The target was 50S ribosomal protein L22 from Candidatus Berkelbacteria.

Target sequence: MKTINITKRYAKIAPRKIRIVGYEIKYLTIEKAQRKLFLIKKYGARILEKMLSNGINILNEKNLEKNDFVISAIRADQGPALKRHIPRSRGRTSPLKKFQSHITIELSKK

Starting antibody Fv, numbered sequentially along each chain: VH: EVQLVESGGGLIQPGGSLRLSCVVSGFTVSNSLMSWIRQAPGKGLEWVSVIPDGGNINYADSVKGRFTISRDSSQNTLYLQMNSLRAEDTAVYYCARTLRIFGAWGQGTLVTVSS VL: DIQMTQSPSPLSASVGDRVTITCQASQDIVFDVNWYQQKPGKAPKLLIHDADDLYAGVPSRFSGSGSGTDFTFTISSLQPEDIATYYCQQHLLFRYTFGGGTKVEIK

Predicted complex (target, then binder):
Amino acid sequence: MKTINITKRYAKIAPRKIRIVGYEIKYLTIEKAQRKLFLIKKYGARILEKMLSNGINILNEKNLEKNDFVISAIRADQGPALKRHIPRSRGRTSPLKKFQSHITIELSKK
Amino acid sequence: EVQLVESGGGLIQPGGSLRLSCVVSGFTVSNSLMSWIRQAPGKGLEWVSVIPDGGNINYADSVKGRFTISRDSSQNTLYLQMNSLRAEDTAVYYCARTLRIFGAWGQGTLVTVSS
Amino acid sequence: DIQMTQSPSPLSASVGDRVTITCQASQDIVFDVNWYQQKPGKAPKLLIHDADDLYAGVPSRFSGSGSGTDFTFTISSLQPEDIATYYCQQHLLFRYTFGGGTKVEIK
Repeated sequence: MKTINITKRYAKIAPRKIRIVGYEIKYLTIEKAQRKLFLIKKYGARILEKMLSNGINILNEKNLEKNDFVISAIRADQGPALKRHIPRSRGRTSPLKKFQSHITIELSKK
Repeated sequence: EVQLVESGGGLIQPGGSLRLSCVVSGFTVSNSLMSWIRQAPGKGLEWVSVIPDGGNINYADSVKGRFTISRDSSQNTLYLQMNSLRAEDTAVYYCARTLRIFGAWGQGTLVTVSS
Repeated sequence: DIQMTQSPSPLSASVGDRVTITCQASQDIVFDVNWYQQKPGKAPKLLIHDADDLYAGVPSRFSGSGSGTDFTFTISSLQPEDIATYYCQQHLLFRYTFGGGTKVEIK
């Protein structure tokens, strides 16, 4: 087995917002990716940090060395939207959609 | 086998327009971070524009408002539409996949802007 | 925009010399620097990515180091085929800038 997938479903972030951060860490080693995510001041970085920590735990359970792996893919698929309302003039409200993402991080051996 | 082939360069007068093409094989242009980079004769490298697969398009300040990057996934081709060309736009134009560990570059196409 | 200041601008060295090229960023770019080699009439070639990671197939005499704002590219023992112009390039957050280049020549 040369590939480990980590998935988070229903993440409260739009797919585009995750993909921007994903480009910053794609093809990095896990160590370099963690260093970079720590410094990025975006909510998507916090989500990806947690997902990488879960990936490290999976590697440890399988007795695999994290230094043998790189981030080979980050995918963000659109999940169900959340609906909200915002106040408007004359006492009306208007709908606001909040997008969610199904995020996958793929770790592959060097 | 990864290949990038630029075309569309040539001689044009100031104020004119050209469209550059970069035909790609060996990977999918729509799933890649693609850039145009240029090099004036005898000068250094200058990044022009980038189009990511899911992020914002960016332009160098020197070309913003005049140049437009785009792609056609059905033809696996990257484009650079260059309008209002100036003498300082004279350069060899390279297309490249610029994601960090995929440093694939084309051979370049020469654009000369001269009266 | 992040400026990359590269030095020395031309560099002369003898075969076998240790060659050092530096690049300074105008702000903290973590480790987001690549190093390229360009020979006359050719497209650039990636040598080092992310400050210190050697690109596949690149000879081990090439190396990189640094983080933050100060970065170094080294050729441990200059070979005749290493005559070229070398560029650093920052790649933070979809806006890229190149250093001015260093032409390496044999003395």

Every structure and outcome here was computed rather than measured, so real binding may differ.

## Step 1

We began with heavy N56E, heavy T98G and light F94M. Heavy N56 had hydrogen-bonded to target R16, heavy T98 had no stable contact, and light F94 lay against target I20 and Y23.

Together, the substitutions enhanced predicted affinity, and this design became the incumbent, the one to build on. Light M94 still met target Y23 and added a backbone hydrogen bond to E24, while heavy E56 only grazed target I20. With bonds also lost elsewhere, the contacts did not explain the gain.

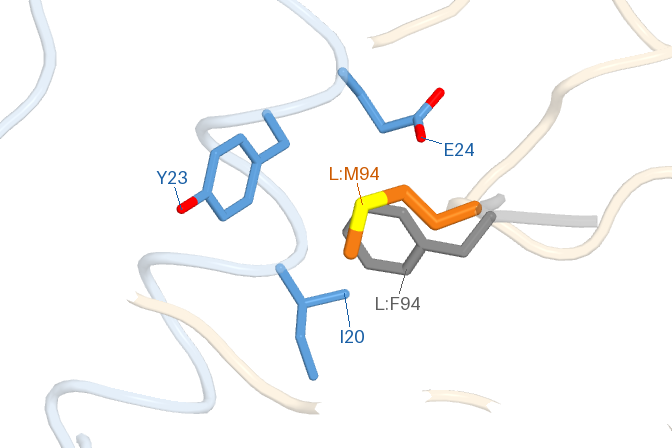
Light F94M, old side chain gray and new orange, with target I20, Y23 and E24 in blue. The close-ups each come from a single predicted structure, whose polar contacts are dashed; the text counts only contacts that most of the models share.

## Step 2

Light F31Y added a hydroxyl to a ring nestled against target L28, K32, R35 and K36.

The variant's predicted affinity fell sharply, and the incumbent stayed. No reliable pose emerged. Lysine and arginine have greasy stems beneath their charged tips, and that surface may have left no comfortable place for a hydroxyl.

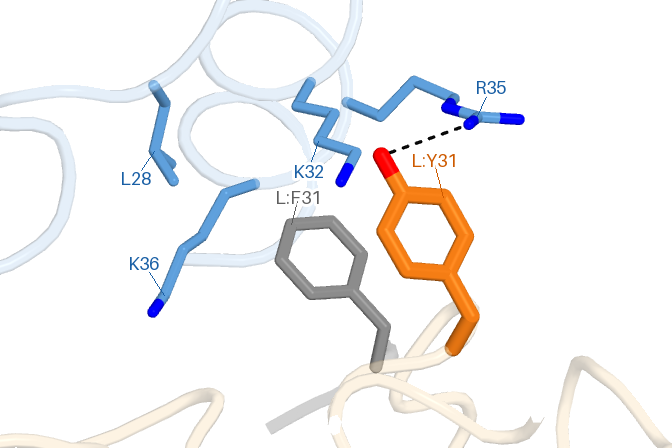
Light F31Y with target L28, K32, R35 and K36.

## Step 3

Next came heavy L99R, light D28N and light D32S. Heavy L99 had touched target Y23 and Y27, light D28 touched target L39, and light D32 formed a salt bridge with target K36.

Modelled affinity was compromised, so the incumbent held. Light N28 kept its contact, and light S32 hydrogen-bonded to target K36. Heavy R99 lost target Y27 and approached K26, so repulsion between positive charges plausibly contributed.

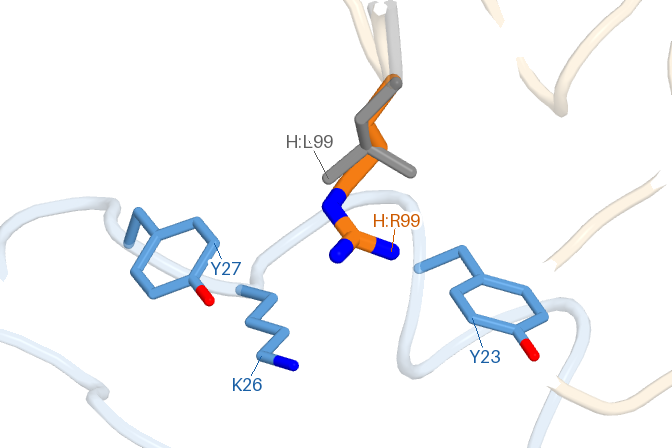
Heavy L99R with target Y23, K26 and Y27.

## Step 4

This step combined light V30T, F31T and L93G. On the target, the valine had covered R35 and L39, the phenylalanine its patch around K32, and the leucine E24, I40 and K42.

Introduced together, these were a major setback for predicted binding and were dropped. The complex could not be placed confidently. Removing so much hydrophobic surface probably hurt, though no single mutation could be blamed.

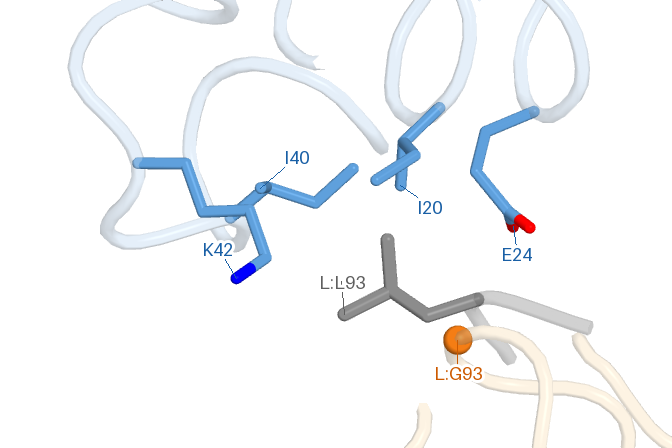
Light L93G, overlaid on the earlier pose, with target I20, E24, I40 and K42.

## Step 5

Then came heavy R100F, light D32Y and light L92I. Heavy R100 had hydrogen-bonded to the target backbone at Y23 and K26, light D32 paired with target K36, and light L92 touched target L39.

The substitutions greatly reduced expected affinity, leaving the incumbent in place. The pose was uncertain, but phenylalanine cannot make arginine's hydrogen bonds, nor tyrosine aspartate's salt bridge, and either loss might have mattered.

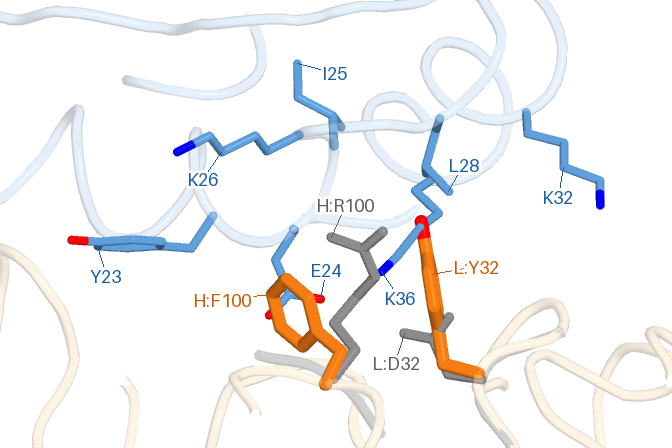
Heavy R100F and light D32Y, overlaid on the earlier pose, with target residues including Y23, K26 and K36.

## Step 6

Here light D32S returned, with heavy S32N and light Y55H. Only the aspartate had steadily engaged the target, pairing with K36 near the like-charged E24.

Predicted affinity was roughly maintained, and the incumbent stayed. Light S32 again hydrogen-bonded to target K36; perhaps relief from repulsion offset the lost salt bridge. That hinted that step 3 had suffered from its other mutations.

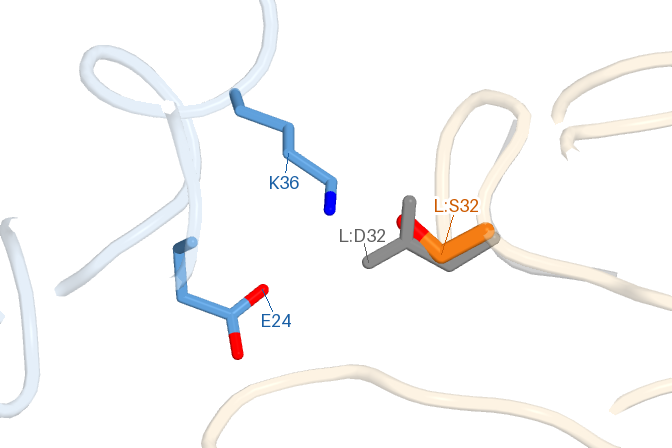
Light D32S with target E24 and K36.

## Step 7

Heavy P52A changed a CDR-H2 proline that rested against target Y23.

Computed affinity was greatly improved, giving a new incumbent. The alanine kept that contact, but notice its neighbour: heavy E56 gained a salt bridge to target R19 and a hydrogen bond to Y23. Removing the rigid proline probably let the loop bring the glutamate into reach.

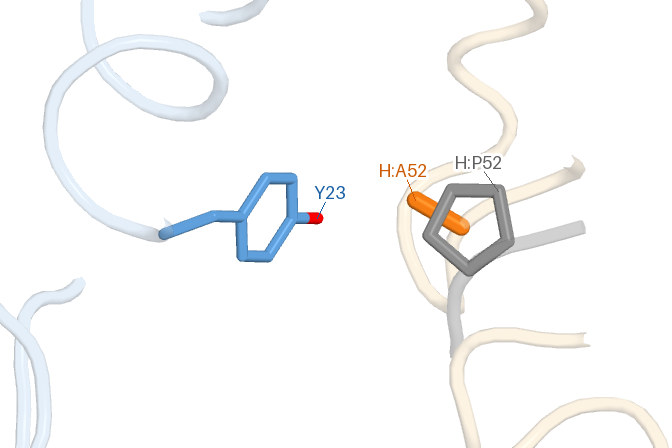
Heavy P52A with target Y23.

## Step 8

Light F31N put a small amide where the ring had covered target L28, K32, R35 and K36.

In this binder, it was a severe setback for predicted binding and was discarded. The asparagine hydrogen-bonded to target K32, apparently poor compensation for losing broad nonpolar packing.

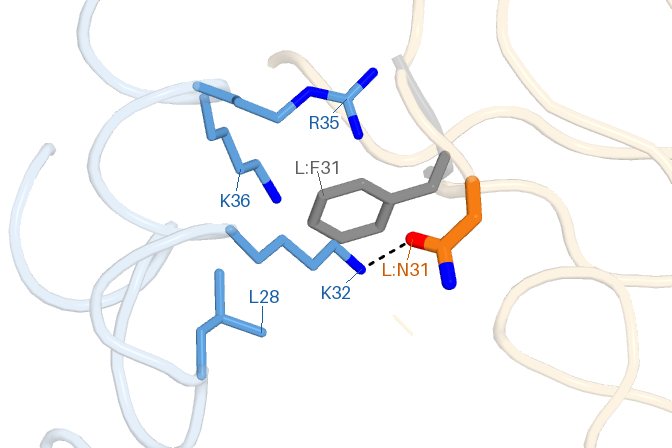
Light F31N with target L28, K32, R35 and K36.

## Step 9

Light D50T altered a CDR-L2 residue that only brushed target L28 and K32.

The substitution was about neutral for modelled affinity and was not kept. The threonine still skimmed target K32, while light D53 lost its salt bridge to that lysine, suggesting that these charges contributed little overall.

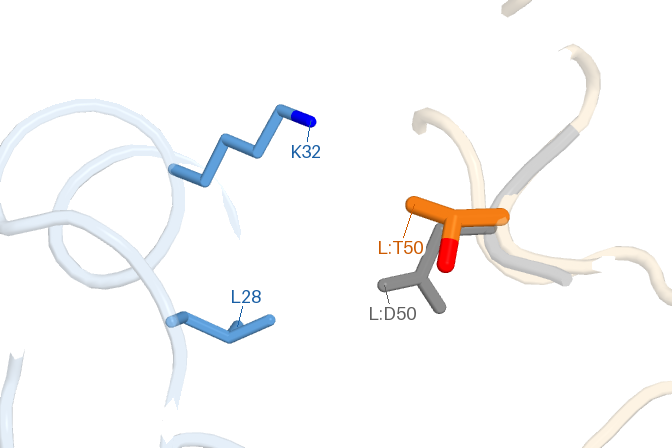
Light D50T with target L28 and K32.

## Step 10

Light F31Q offered a longer amide to the ring's patch of target L28, K32, R35 and K36.

The variant's expected affinity decreased steeply, and the incumbent remained. There was no dependable pose, but extra reach seemingly could not replace a flat, hydrophobic face.

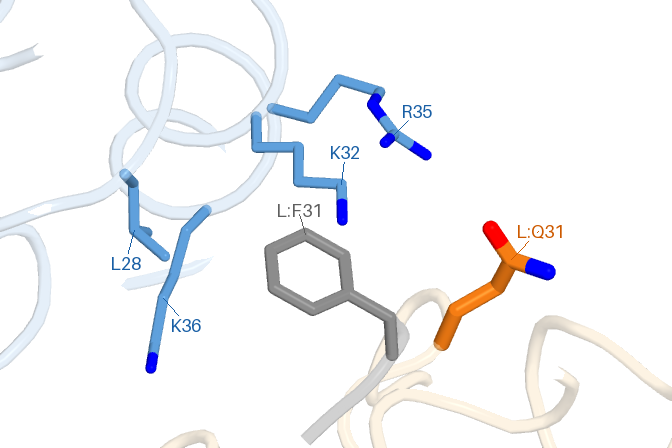
Light F31Q with target L28, K32, R35 and K36.

## Step 11

Heavy L33D, heavy L99Y and light M94I all changed residues surrounding target Y23. Heavy L99 had also reached target K26 and Y27.

Predicted affinity was badly compromised, so the incumbent stood. Heavy Y99 retained only target Y23, heavy D33 scarcely reached it, and light I94 left it. The hydrophobic cradle around that tyrosine had probably loosened, outweighing new contacts elsewhere.

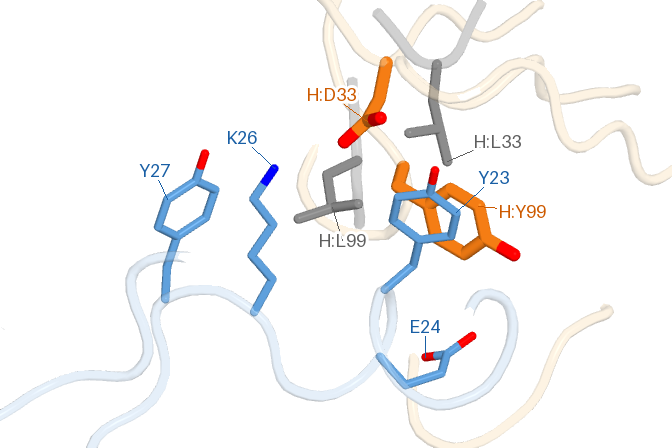
Heavy L99Y and L33D with target Y23, E24, K26 and Y27.

## Step 12

Heavy E56D came with light D32S and Y55H. The glutamate had engaged target R16, R19, I20 and Y23, light D32 paired with target K36, and light Y55 had no lasting contact.

The combination was a setback for computed binding and was set aside. Heavy D56 bridged both target arginines, yet heavy L33 and D53 lost contacts with target Y23. Since both light mutations had been tolerated in step 6, the shorter acid may have pulled its loop out of position.

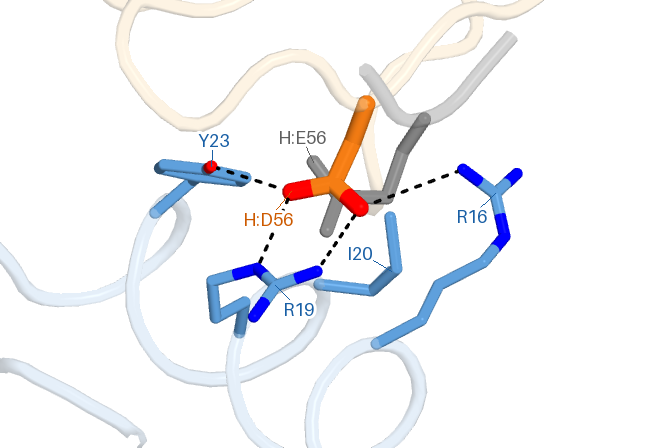
Heavy E56D with target R16, R19, I20 and Y23.

## Step 13

Next were light D28M, L92N and M94I. On the target, the aspartate had touched L39, the leucine grazed E24 and I40, and the methionine leaned on Y23.

These substitutions strongly reduced predicted affinity, and the incumbent held. Neither light M28 nor I94 made steady contact, and light N92 only brushed target E24. As in step 11, isoleucine's early branch may have fitted poorly, though it was never tested alone.

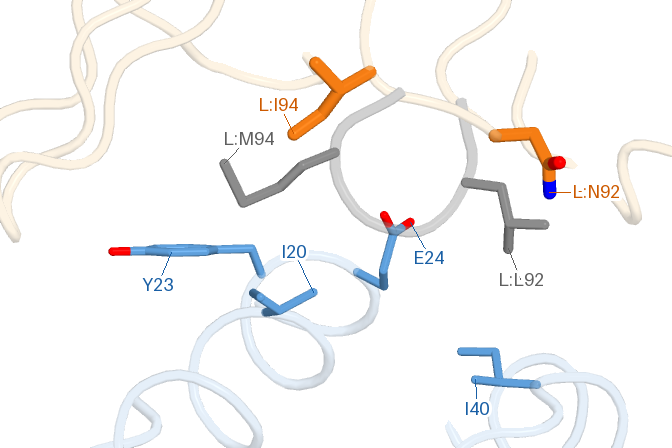
Light M94I and L92N with target I20, Y23, E24 and I40.

## Step 14

Heavy N31R and G103A accompanied light D53E. Of the old residues, only light D53 had a stable partner, target K32.

The variant's predicted affinity increased, and it became the incumbent. Light E53 kept the salt bridge, and neither heavy residue gained a steady contact, so the interface offered no clear explanation.

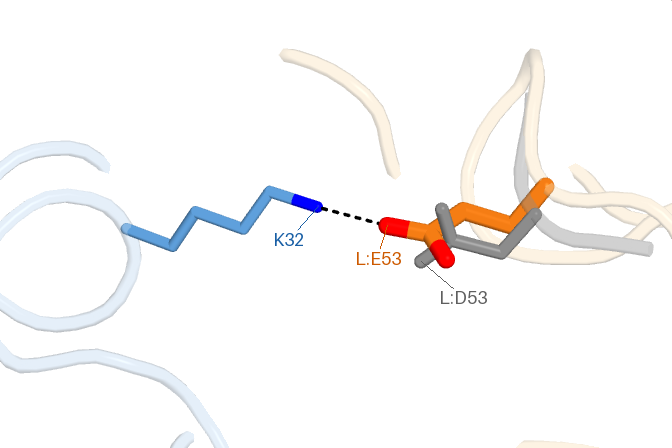
Light D53E with target K32.

## Step 15

Heavy E56N and light M94F restored starting residues, alongside heavy A103D. The glutamate had bonded to target R19 and Y23, the methionine touched target I20 and Y23, and the alanine had no regular partner.

Expected affinity was compromised, and the incumbent stayed. Heavy N56 hydrogen-bonded to the backbone of target R16, and light F94 still met target Y23. Losing the salt bridge to target R19 was a plausible cause, though not an isolated one.

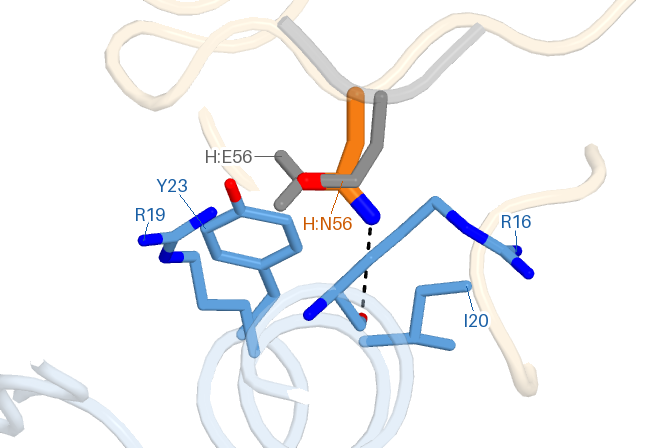
Heavy E56N with target R16, R19, I20 and Y23.

## What the predictions favored

The best design came from step 14, with predicted binding far better than at the start. It carried heavy N31R, P52A, N56E, T98G and G103A, plus light D53E and F94M.

Final sequence: VH: EVQLVESGGGLIQPGGSLRLSCVVSGFTVSRSLMSWIRQAPGKGLEWVSVIADGGEINYADSVKGRFTISRDSSQNTLYLQMNSLRAEDTAVYYCARGLRIFAAWGQGTLVTVSS VL: DIQMTQSPSPLSASVGDRVTITCQASQDIVFDVNWYQQKPGKAPKLLIHDADELYAGVPSRFSGSGSGTDFTFTISSLQPEDIATYYCQQHLLMRYTFGGGTKVEIK

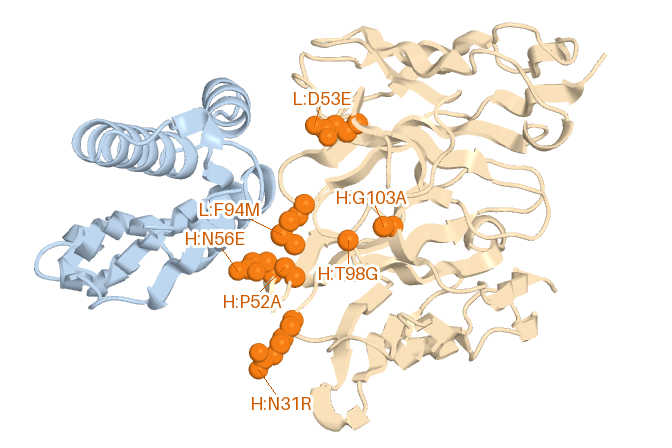
The final complex, target pale blue and binder pale orange, with side chains changed from the start as orange spheres.

So what did this target want? The predictions favored phenylalanine at light 31, against target L28 and the stems of K32, R35 and K36. Around target Y23, they favored nonpolar side chains: leucines at heavy 33 and 99, and methionine at light 94. Alanine at heavy 52 gave the clearest gain, apparently by letting heavy E56 reach target R19. Heavy R100, bonded to the target backbone, and the hydrophobic light V30 and L93 also looked worth keeping, though they changed only in combinations.

The predictions most clearly disfavored polar replacements at light 31, even tyrosine. More tentatively, they argued against charges at heavy 33 or 99, shorter side chains at heavy 56, and isoleucine at light 94. The salt bridges to target K32 and K36 seemed more negotiable than the hydrophobic packing beside them.